Scientist: The surface covered by this minibinder spans a loop, a neighbouring strand and one side of a helix on the mRNA interferase of Parcubacteria bacterium 34_609.

Target: MMGYPKKGEIYLVNFDPTIGHEAKKKRPALIISNNIHNQYSPLVTVAPLSSNITKVYPFEVYVSKKSTGLNENSKIMIIQLRSVDQKRLINKIGNIEDNKIINQINKVISEHFDL

Starting binder: GKSIEERLKELKELIEEIKKADKNDKKKLRKIFEKQLKIAKEVFKKVGMSEEEIEDIMEALEDIMEHVLENDEDFDEFAENILIHAEYYIKKYQ

The predicted pose of the binder on its target:
Amino acid sequence: MMGYPKKGEIYLVNFDPTIGHEAKKKRPALIISNNIHNQYSPLVTVAPLSSNITKVYPFEVYVSKKSTGLNENSKIMIIQLRSVDQKRLINKIGNIEDNKIINQINKVISEHFDL
Amino acid sequence: GKSIEERLKELKELIEEIKKADKNDKKKLRKIFEKQLKIAKEVFKKVGMSEEEIEDIMEALEDIMEHVLENDEDFDEFAENILIHAEYYIKKYQ
């Protein structure tokens, strides 16, 4: 079975640990780890998205709903990278295939790490 | 042409115009934001950003401007964010 989350896919992700009465939070997140990693690890690296776009820093990436397939325009919060267990991935809700956007994401990641 | 410092001063003055503007006058607010975006674009050109990079940033800022105007979002915050972009790229490329 070749079913694993792929780089560039956007999943609805459950970020909450389940501790009794804690409210669960679900948020769109972009898979940014490479596909060799995604296939062989129980973990993937994700960047969360937010539809709160009144302030988008230069080190965040604005993406239109057309480019993501999501219901709202968003920003990708690259500096909030998180390693998550693949079990936290609920379902695929979008994908980024536009090379222009992919290049913007790669540039922000590279600048963040001085690569 | 105007210096980068003169352009930054203009962006700051336009932020003050946004703060003073009637928040119901969307036509006036749009005009002020469009002037800020034009000035920011000139800063991006002056610091040597590529045409592709400039196009990407301007497209994003224009989409955000439309969102802010349509949803009565925090206009002052967006005006500040335009200045932040200009300042960021000045520092990055100089």
């Amino acid at each position: 079975m070749m079913g694993y989350p792929k780089k560039g896919e956007i999943y609805l992700v459950n970020f909450d640990p389940t501790i009794g009465h804690e409210a669960k939070k679900k948020r769109p997140a972009l898979i940014i780890s490479n596909n060799i990693h995604n296939q062989y690890s129980p973990l993937v690296t994700v960047a969360p998205l937010s539809s709160n776009i009144t302030k988008v820093y230069p080190f965040e990436v604005y993406v239109s709903k057309k480019s993501t397939g999501l219901n709202e325009n968003s920003k990708i919060m690259i500096i909030q990278l998180r390693s998550v267990d693949q079990k936290r991935l609920i379902n695929k809700i979008g994908n980024i295939e536009d090379n222009k956007i992919i290049n913007q994401i790669n540039k922000v990641i590279s600048e963040h790490f001085d690569l | 042409g105007k210096s980068i410092e003169e352009r930054l001063k203009e962006l700051k003055e336009l932020i003050e115009e946004i703060k003073k503007a009637d928040k119901n006058d969307k036509k006036k607010l749009r005009k002020i934001f469009e002037k800020q975006l034009k000035i920011a674009k000139e800063v991006f050109k002056k610091v040597g950003m590529s045409e592709e990079e400039i196009e990407d940033i301007m497209e994003a800022l224009e989409d955000i401007m439309e969102h802010v105007l349509e949803n009565d979002e925090d206009f002052d915050e967006f005006a500040e964010n335009i200045l932040i972009h200009a300042e960021y790229y000045i520092k990055k490329y100089q």

Colleague: The binder's third helix lies across target Y62 and reaches K100, while its fourth follows the target loop from T54 to P58. All structures and binding effects here are computed, not measured. Each trial alters the template, meaning the best binder so far.

Scientist: Binder I84 rests against target P58. What does I84E do?

Colleague: It is predicted to boost binding, and it enters the template. The glutamate forms a salt bridge with target K55, which probably outweighs the lost nonpolar contact.

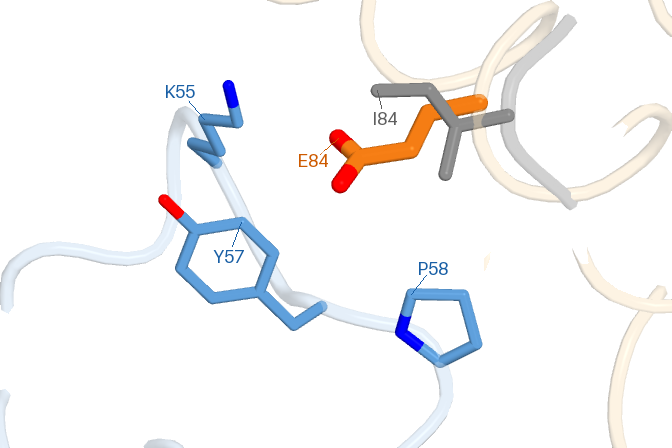
I84E near target K55, Y57 and P58, with the old side chain gray, the new one orange and the target blue. Here and below, any dashes link polar atoms that lie close in one sampled model; a bond that most other predictions lack is treated as absent in the text.

Scientist: And E77D+N81H? E77 touches target T54 and K55; N81 touches K55 and hydrogen-bonds to the target's V56 backbone.

Colleague: The pair is predicted to diminish binding. The shorter D77 loses T54, while H81 keeps the backbone bond and also touches V56 and Y57. Lost reach or a crowding ring could be responsible.

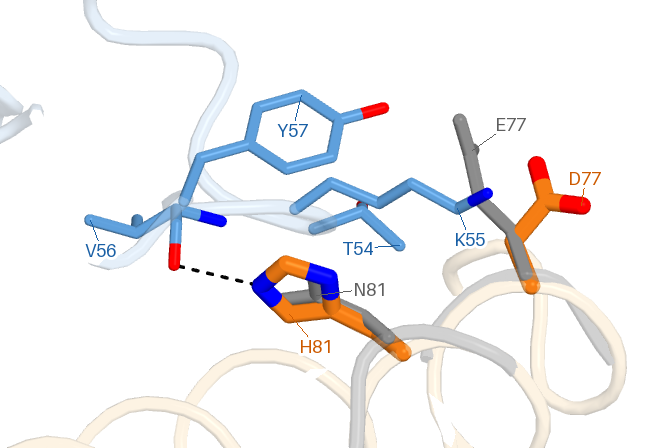
E77D+N81H beside target T54, K55, V56 and Y57.

Scientist: What about S50P, in a binder loop with no lasting target contact?

Colleague: Predicted binding is essentially unchanged, so serine stays. Proline makes no lasting contact either.

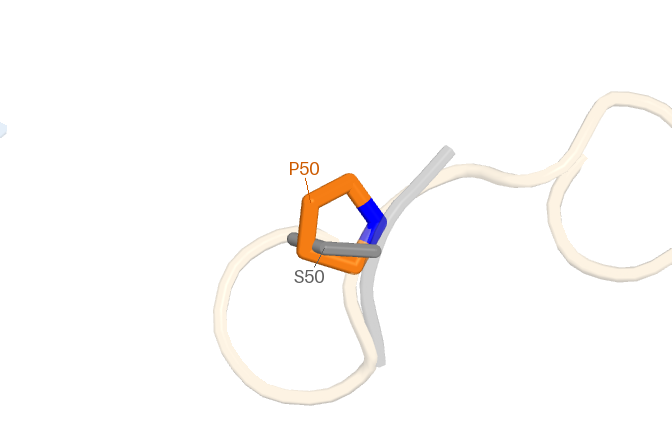
S50P, with no target residue close enough to show.

Scientist: K92E reverses a charge that pairs with target E111 but also sits near target K107. Which matters more?

Colleague: Apparently the pairing, since the reversal is predicted to diminish binding. The salt bridge gives way to neighbouring acids, which likely repel.

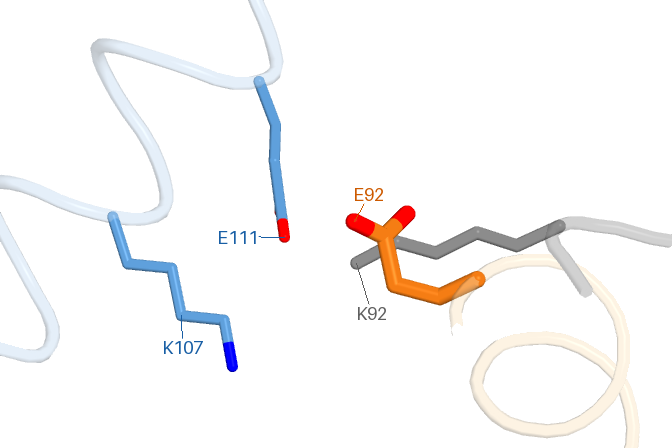
K92E with target K107 and E111.

Scientist: How does I64K+F78H fare? I64 nestles against target V56 and Y62, and F78 grazes target T54.

Colleague: Together they are predicted to diminish binding. K64 hydrogen-bonds to the target backbone at I53 and T54 but leaves V56, and H78 has no stable contact. Binder A60 also loses Y62. A charge may suit this nonpolar patch poorly, though either replacement could contribute.

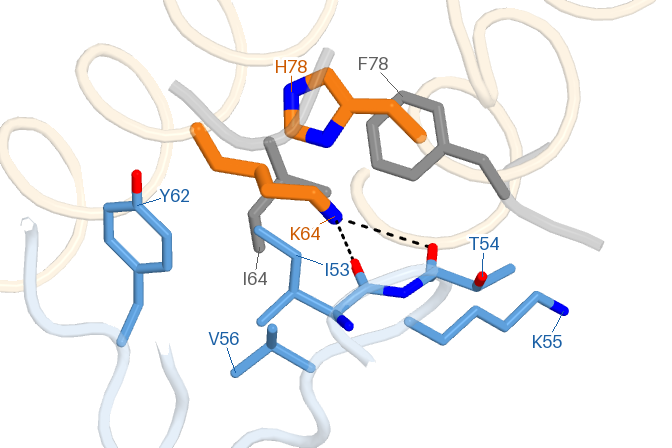
I64K+F78H among target I53, T54, K55, V56 and Y62.

Scientist: Binder D63 also leans on target Y62. What happens with D63I?

Colleague: It is predicted to diminish binding sharply, and the binder can no longer be placed reliably. Perhaps the tyrosine's edge needs a small polar neighbour, but there are no dependable contacts to confirm that.

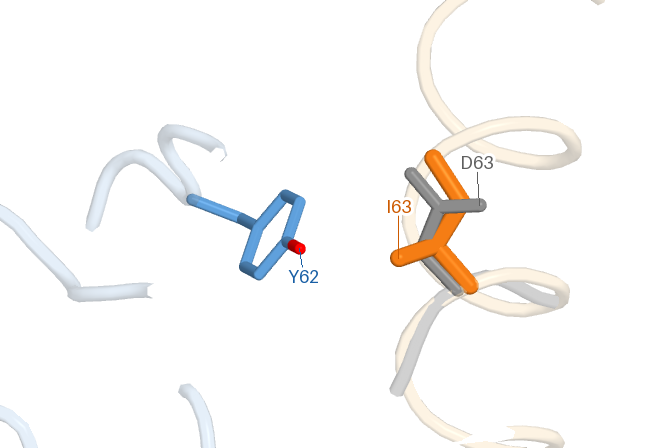
D63I beside target Y62.

Scientist: Take I57T+H85N. I57 has no regular target partner, and H85 lies against target P58.

Colleague: This combination is predicted to boost binding, and both replacements join the template. N85 keeps P58 and hydrogen-bonds to the target's V56 backbone, while binder E80 gains a salt bridge with target K55. T57 still has no partner. The compact amide plausibly fits the loop well, but its effect isn't isolated.

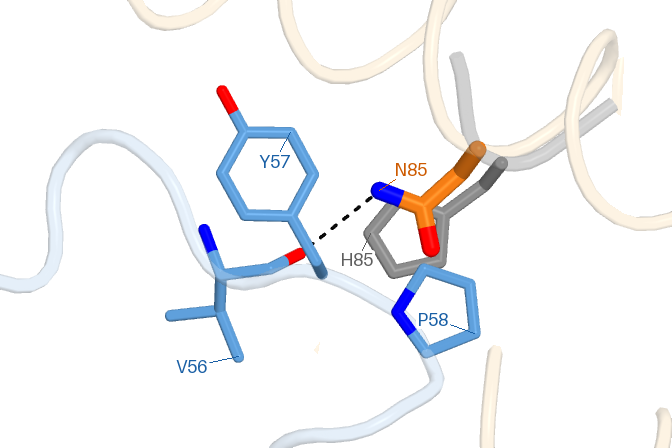
H85N with target V56, Y57 and P58.

Scientist: And F78N+N81Y? F78 skims target T54, and N81 holds target K55 and the V56 backbone.

Colleague: They are predicted to diminish binding greatly, leaving no trustworthy arrangement of the complex. As with histidine, a ring at 81 may crowd the loop; losing F78 could also loosen the binder's own core.

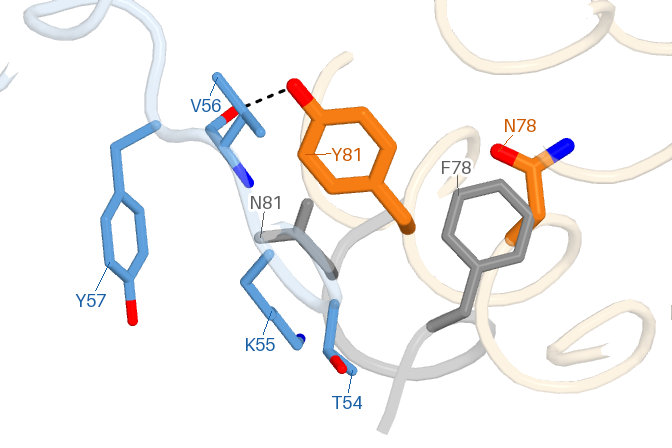
F78N+N81Y near target T54, K55, V56 and Y57.

Scientist: Binder H67 touches target I53. What comes of H67E?

Colleague: On this template it is predicted to diminish binding. E67 keeps I53 and hydrogen-bonds to target N73, while binder E77 loses target K55. The contacts don't clearly explain the decline.

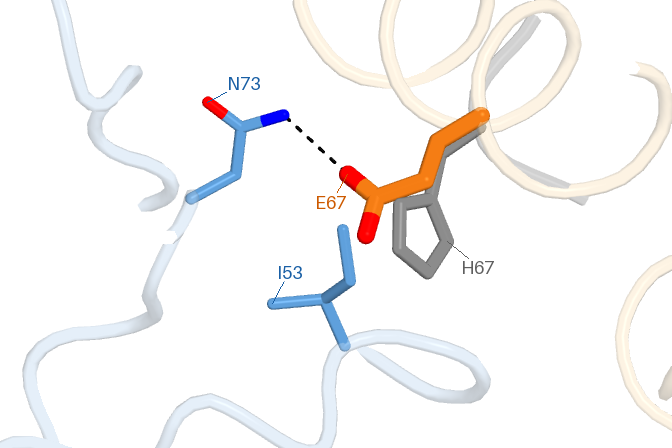
H67E with target I53 and N73.

Scientist: Does E62Y matter, given that binder E62 has no lasting target contact?

Colleague: It is predicted to leave binding much the same and isn't kept. The new ring finds no partner either.

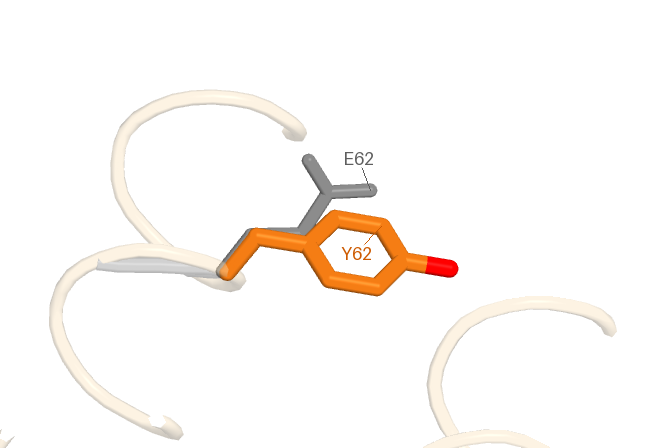
E62Y, with no target residue within drawing range.

Scientist: Binder E52 is similarly unengaged. What about E52K?

Colleague: Predicted binding holds level, so the template stands. The lysine comes near target K100, but any repulsion seems to be tolerated.

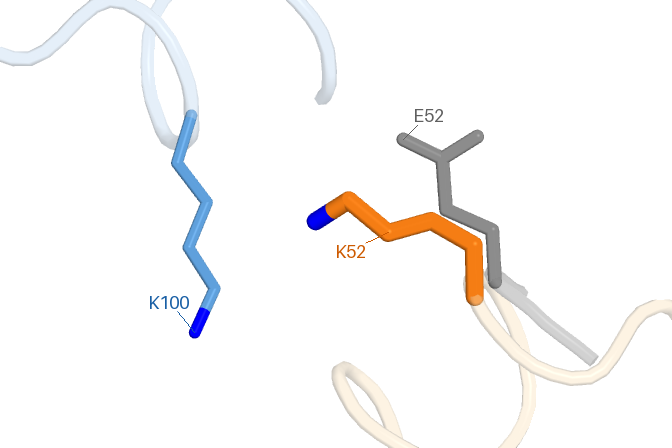
E52K near target K100.

Scientist: Suppose the unengaged E62 and the H67 beside target I53 change together, as E62Y+H67D?

Colleague: That is predicted to diminish binding steeply. D67 reaches target I53 and N73, but binder D56 and D74 lose contact with target Q104 and T54, respectively. Since E62Y alone was neutral, the aspartate is the likelier cause, perhaps because its short side chain shifts the binder.

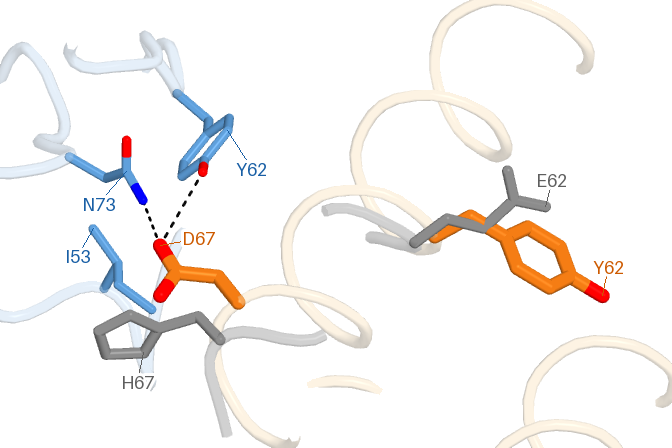
E62Y+H67D with target I53, Y62 and N73.

Scientist: What of I64D+E80D? I64 covers target V56 and Y62, and E80 pairs with target K55.

Colleague: These are predicted to diminish binding severely, with no reliable placement. A charge at 64 again faces nonpolar surface, and the shorter D80 might fall short of K55. Both explanations are tentative.

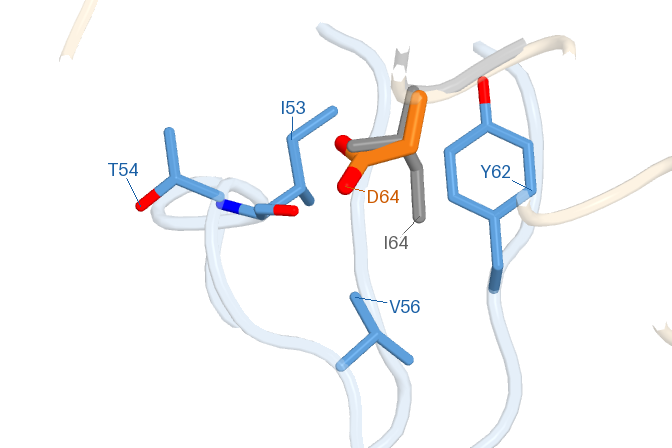
I64D, overlaid on the template's pose, with target I53, T54, V56 and Y62.

Scientist: And E59R+E80H? E59 only brushes target K100, while E80 has that salt bridge to K55.

Colleague: The pair is predicted to diminish binding heavily. Neither new residue holds a target contact, although binder E55 picks up K100. Removing acids near target lysines is the probable cost.

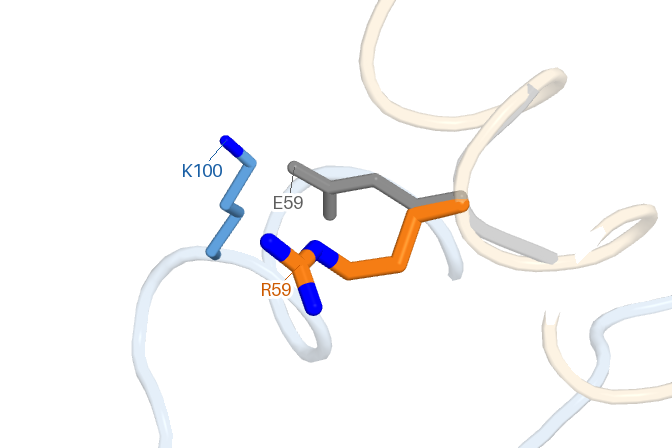
E59R near target K100.

Scientist: How about L61K+H67E? L61 has no consistent target contact, and H67 sits against target I53.

Colleague: Together they are predicted to boost binding, and both enter the template. K61 hydrogen-bonds to the target's V56 backbone and E67 to target N73. Binder I64 gains target I53, and binder D74 hydrogen-bonds to target T54. H67E alone was unfavorable on the same template, so L61K makes the difference, possibly by anchoring the loop. Whether it needs E67 is untested.

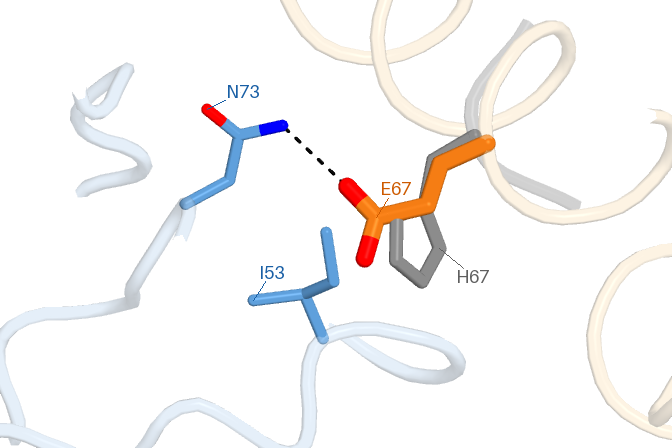
H67E beside target I53 and N73.

Scientist: What does E53M+D56Y do? E53 lies near the like-charged target E111; D56 pairs with target K100 and hydrogen-bonds to target Q104.

Colleague: It is predicted to diminish binding. M53 just grazes target Q104 and K107. Y56 touches target I101 and Q104 and bonds to the target's Y62 backbone, but this probably fails to repay the lost salt bridge.

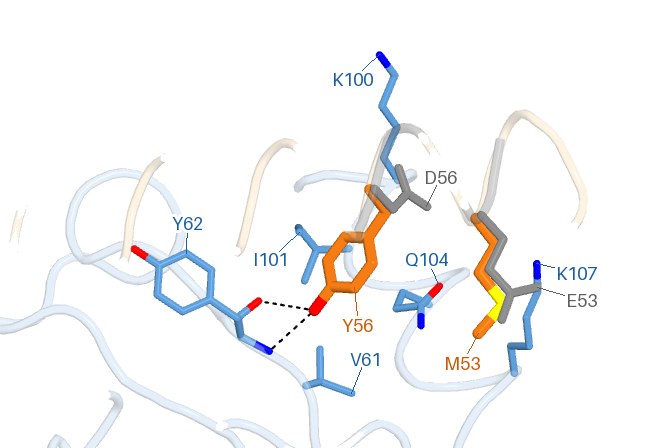
E53M+D56Y with target Y62, K100, I101, Q104 and K107.

Scientist: And E51K+N85Y? E51 has no stable target contact, while N85 bonds to the target's V56 backbone and touches P58.

Colleague: They are predicted to diminish binding drastically. K51 remains unengaged. Y85 adds contacts along the loop, including a bond to the target's Y57 backbone, yet binder E84 loses its hold on Y57. The bulky ring may displace a useful neighbour, though E51K could contribute.

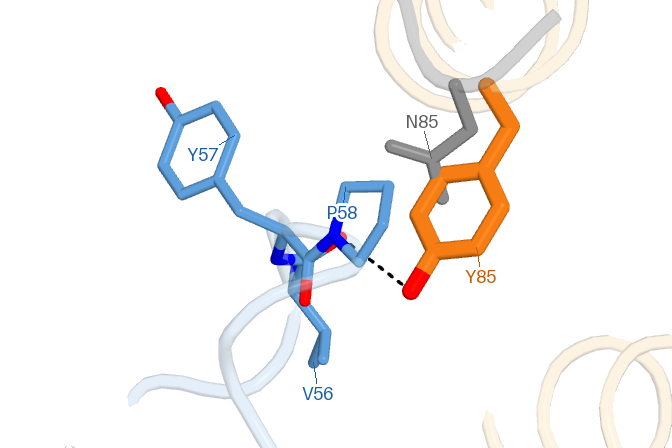
N85Y against target V56, Y57 and P58.

Scientist: What about D74E+E84R? D74 hydrogen-bonds to target T54, and E84 engages target K55 and Y57.

Colleague: This pair is predicted to diminish binding. E74 keeps T54, but R84 finds no partner. Binder E80 also loses its K55 salt bridge, and binder N81 its backbone bond. A positive charge beside K55 likely unsettles the whole cluster.

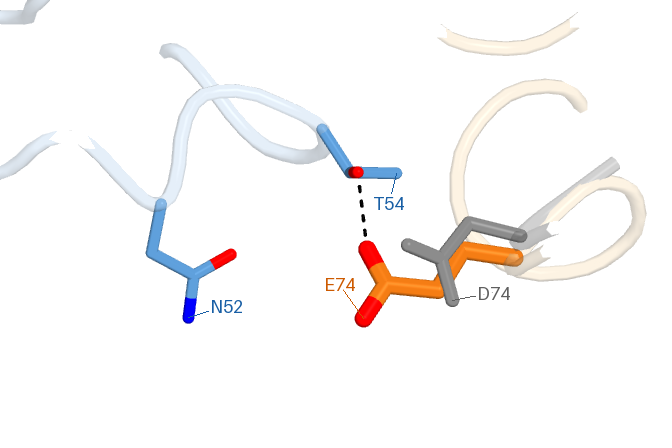
D74E with target N52 and T54.

Scientist: Which design comes out best overall?

Colleague: The one carrying I57T+L61K+H67E+I84E+H85N. Its modelled interface is confident, and it is predicted to bind far better than the starting design.

Final binder: GKSIEERLKELKELIEEIKKADKNDKKKLRKIFEKQLKIAKEVFKKVGMSEEEIEDTMEAKEDIMEEVLENDEDFDEFAENILENAEYYIKKYQ

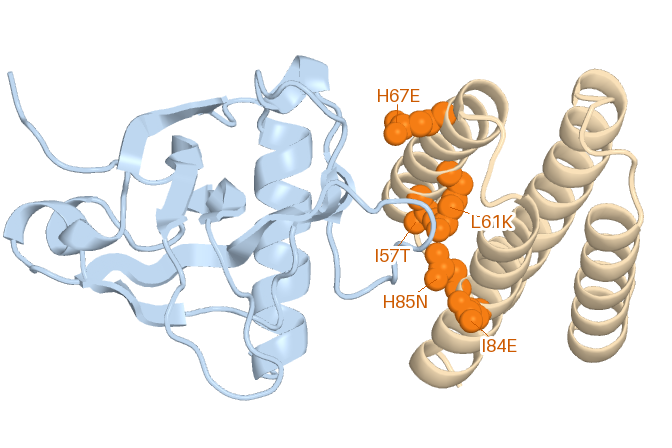
The final complex, with the target pale blue, the binder pale orange and the replaced side chains as orange spheres.

Scientist: So what does this target want from a binder?

Colleague: The predictions favor a close polar fit to its loop. That means binder glutamates at 80 and 84 for target K55, and K61 with compact asparagines at 81 and 85 for the target's V56 backbone. Binder D74 holds target T54, and E67 bonds to target N73, though E67 is favored only alongside K61.

They also favor nonpolar I64 against target I53, V56 and Y62, with binder D63 beside that tyrosine. Binder Y88 and Y89 cover target P58, but were never varied. Along the target helix, binder D56 and E59 complement K100, and binder K92 complements E111.

The predictions argue against charge at binder position 64, isoleucine at 63, aspartate at 67, rings at 81 or 85, and removing those salt bridges, although much of this evidence comes from paired replacements.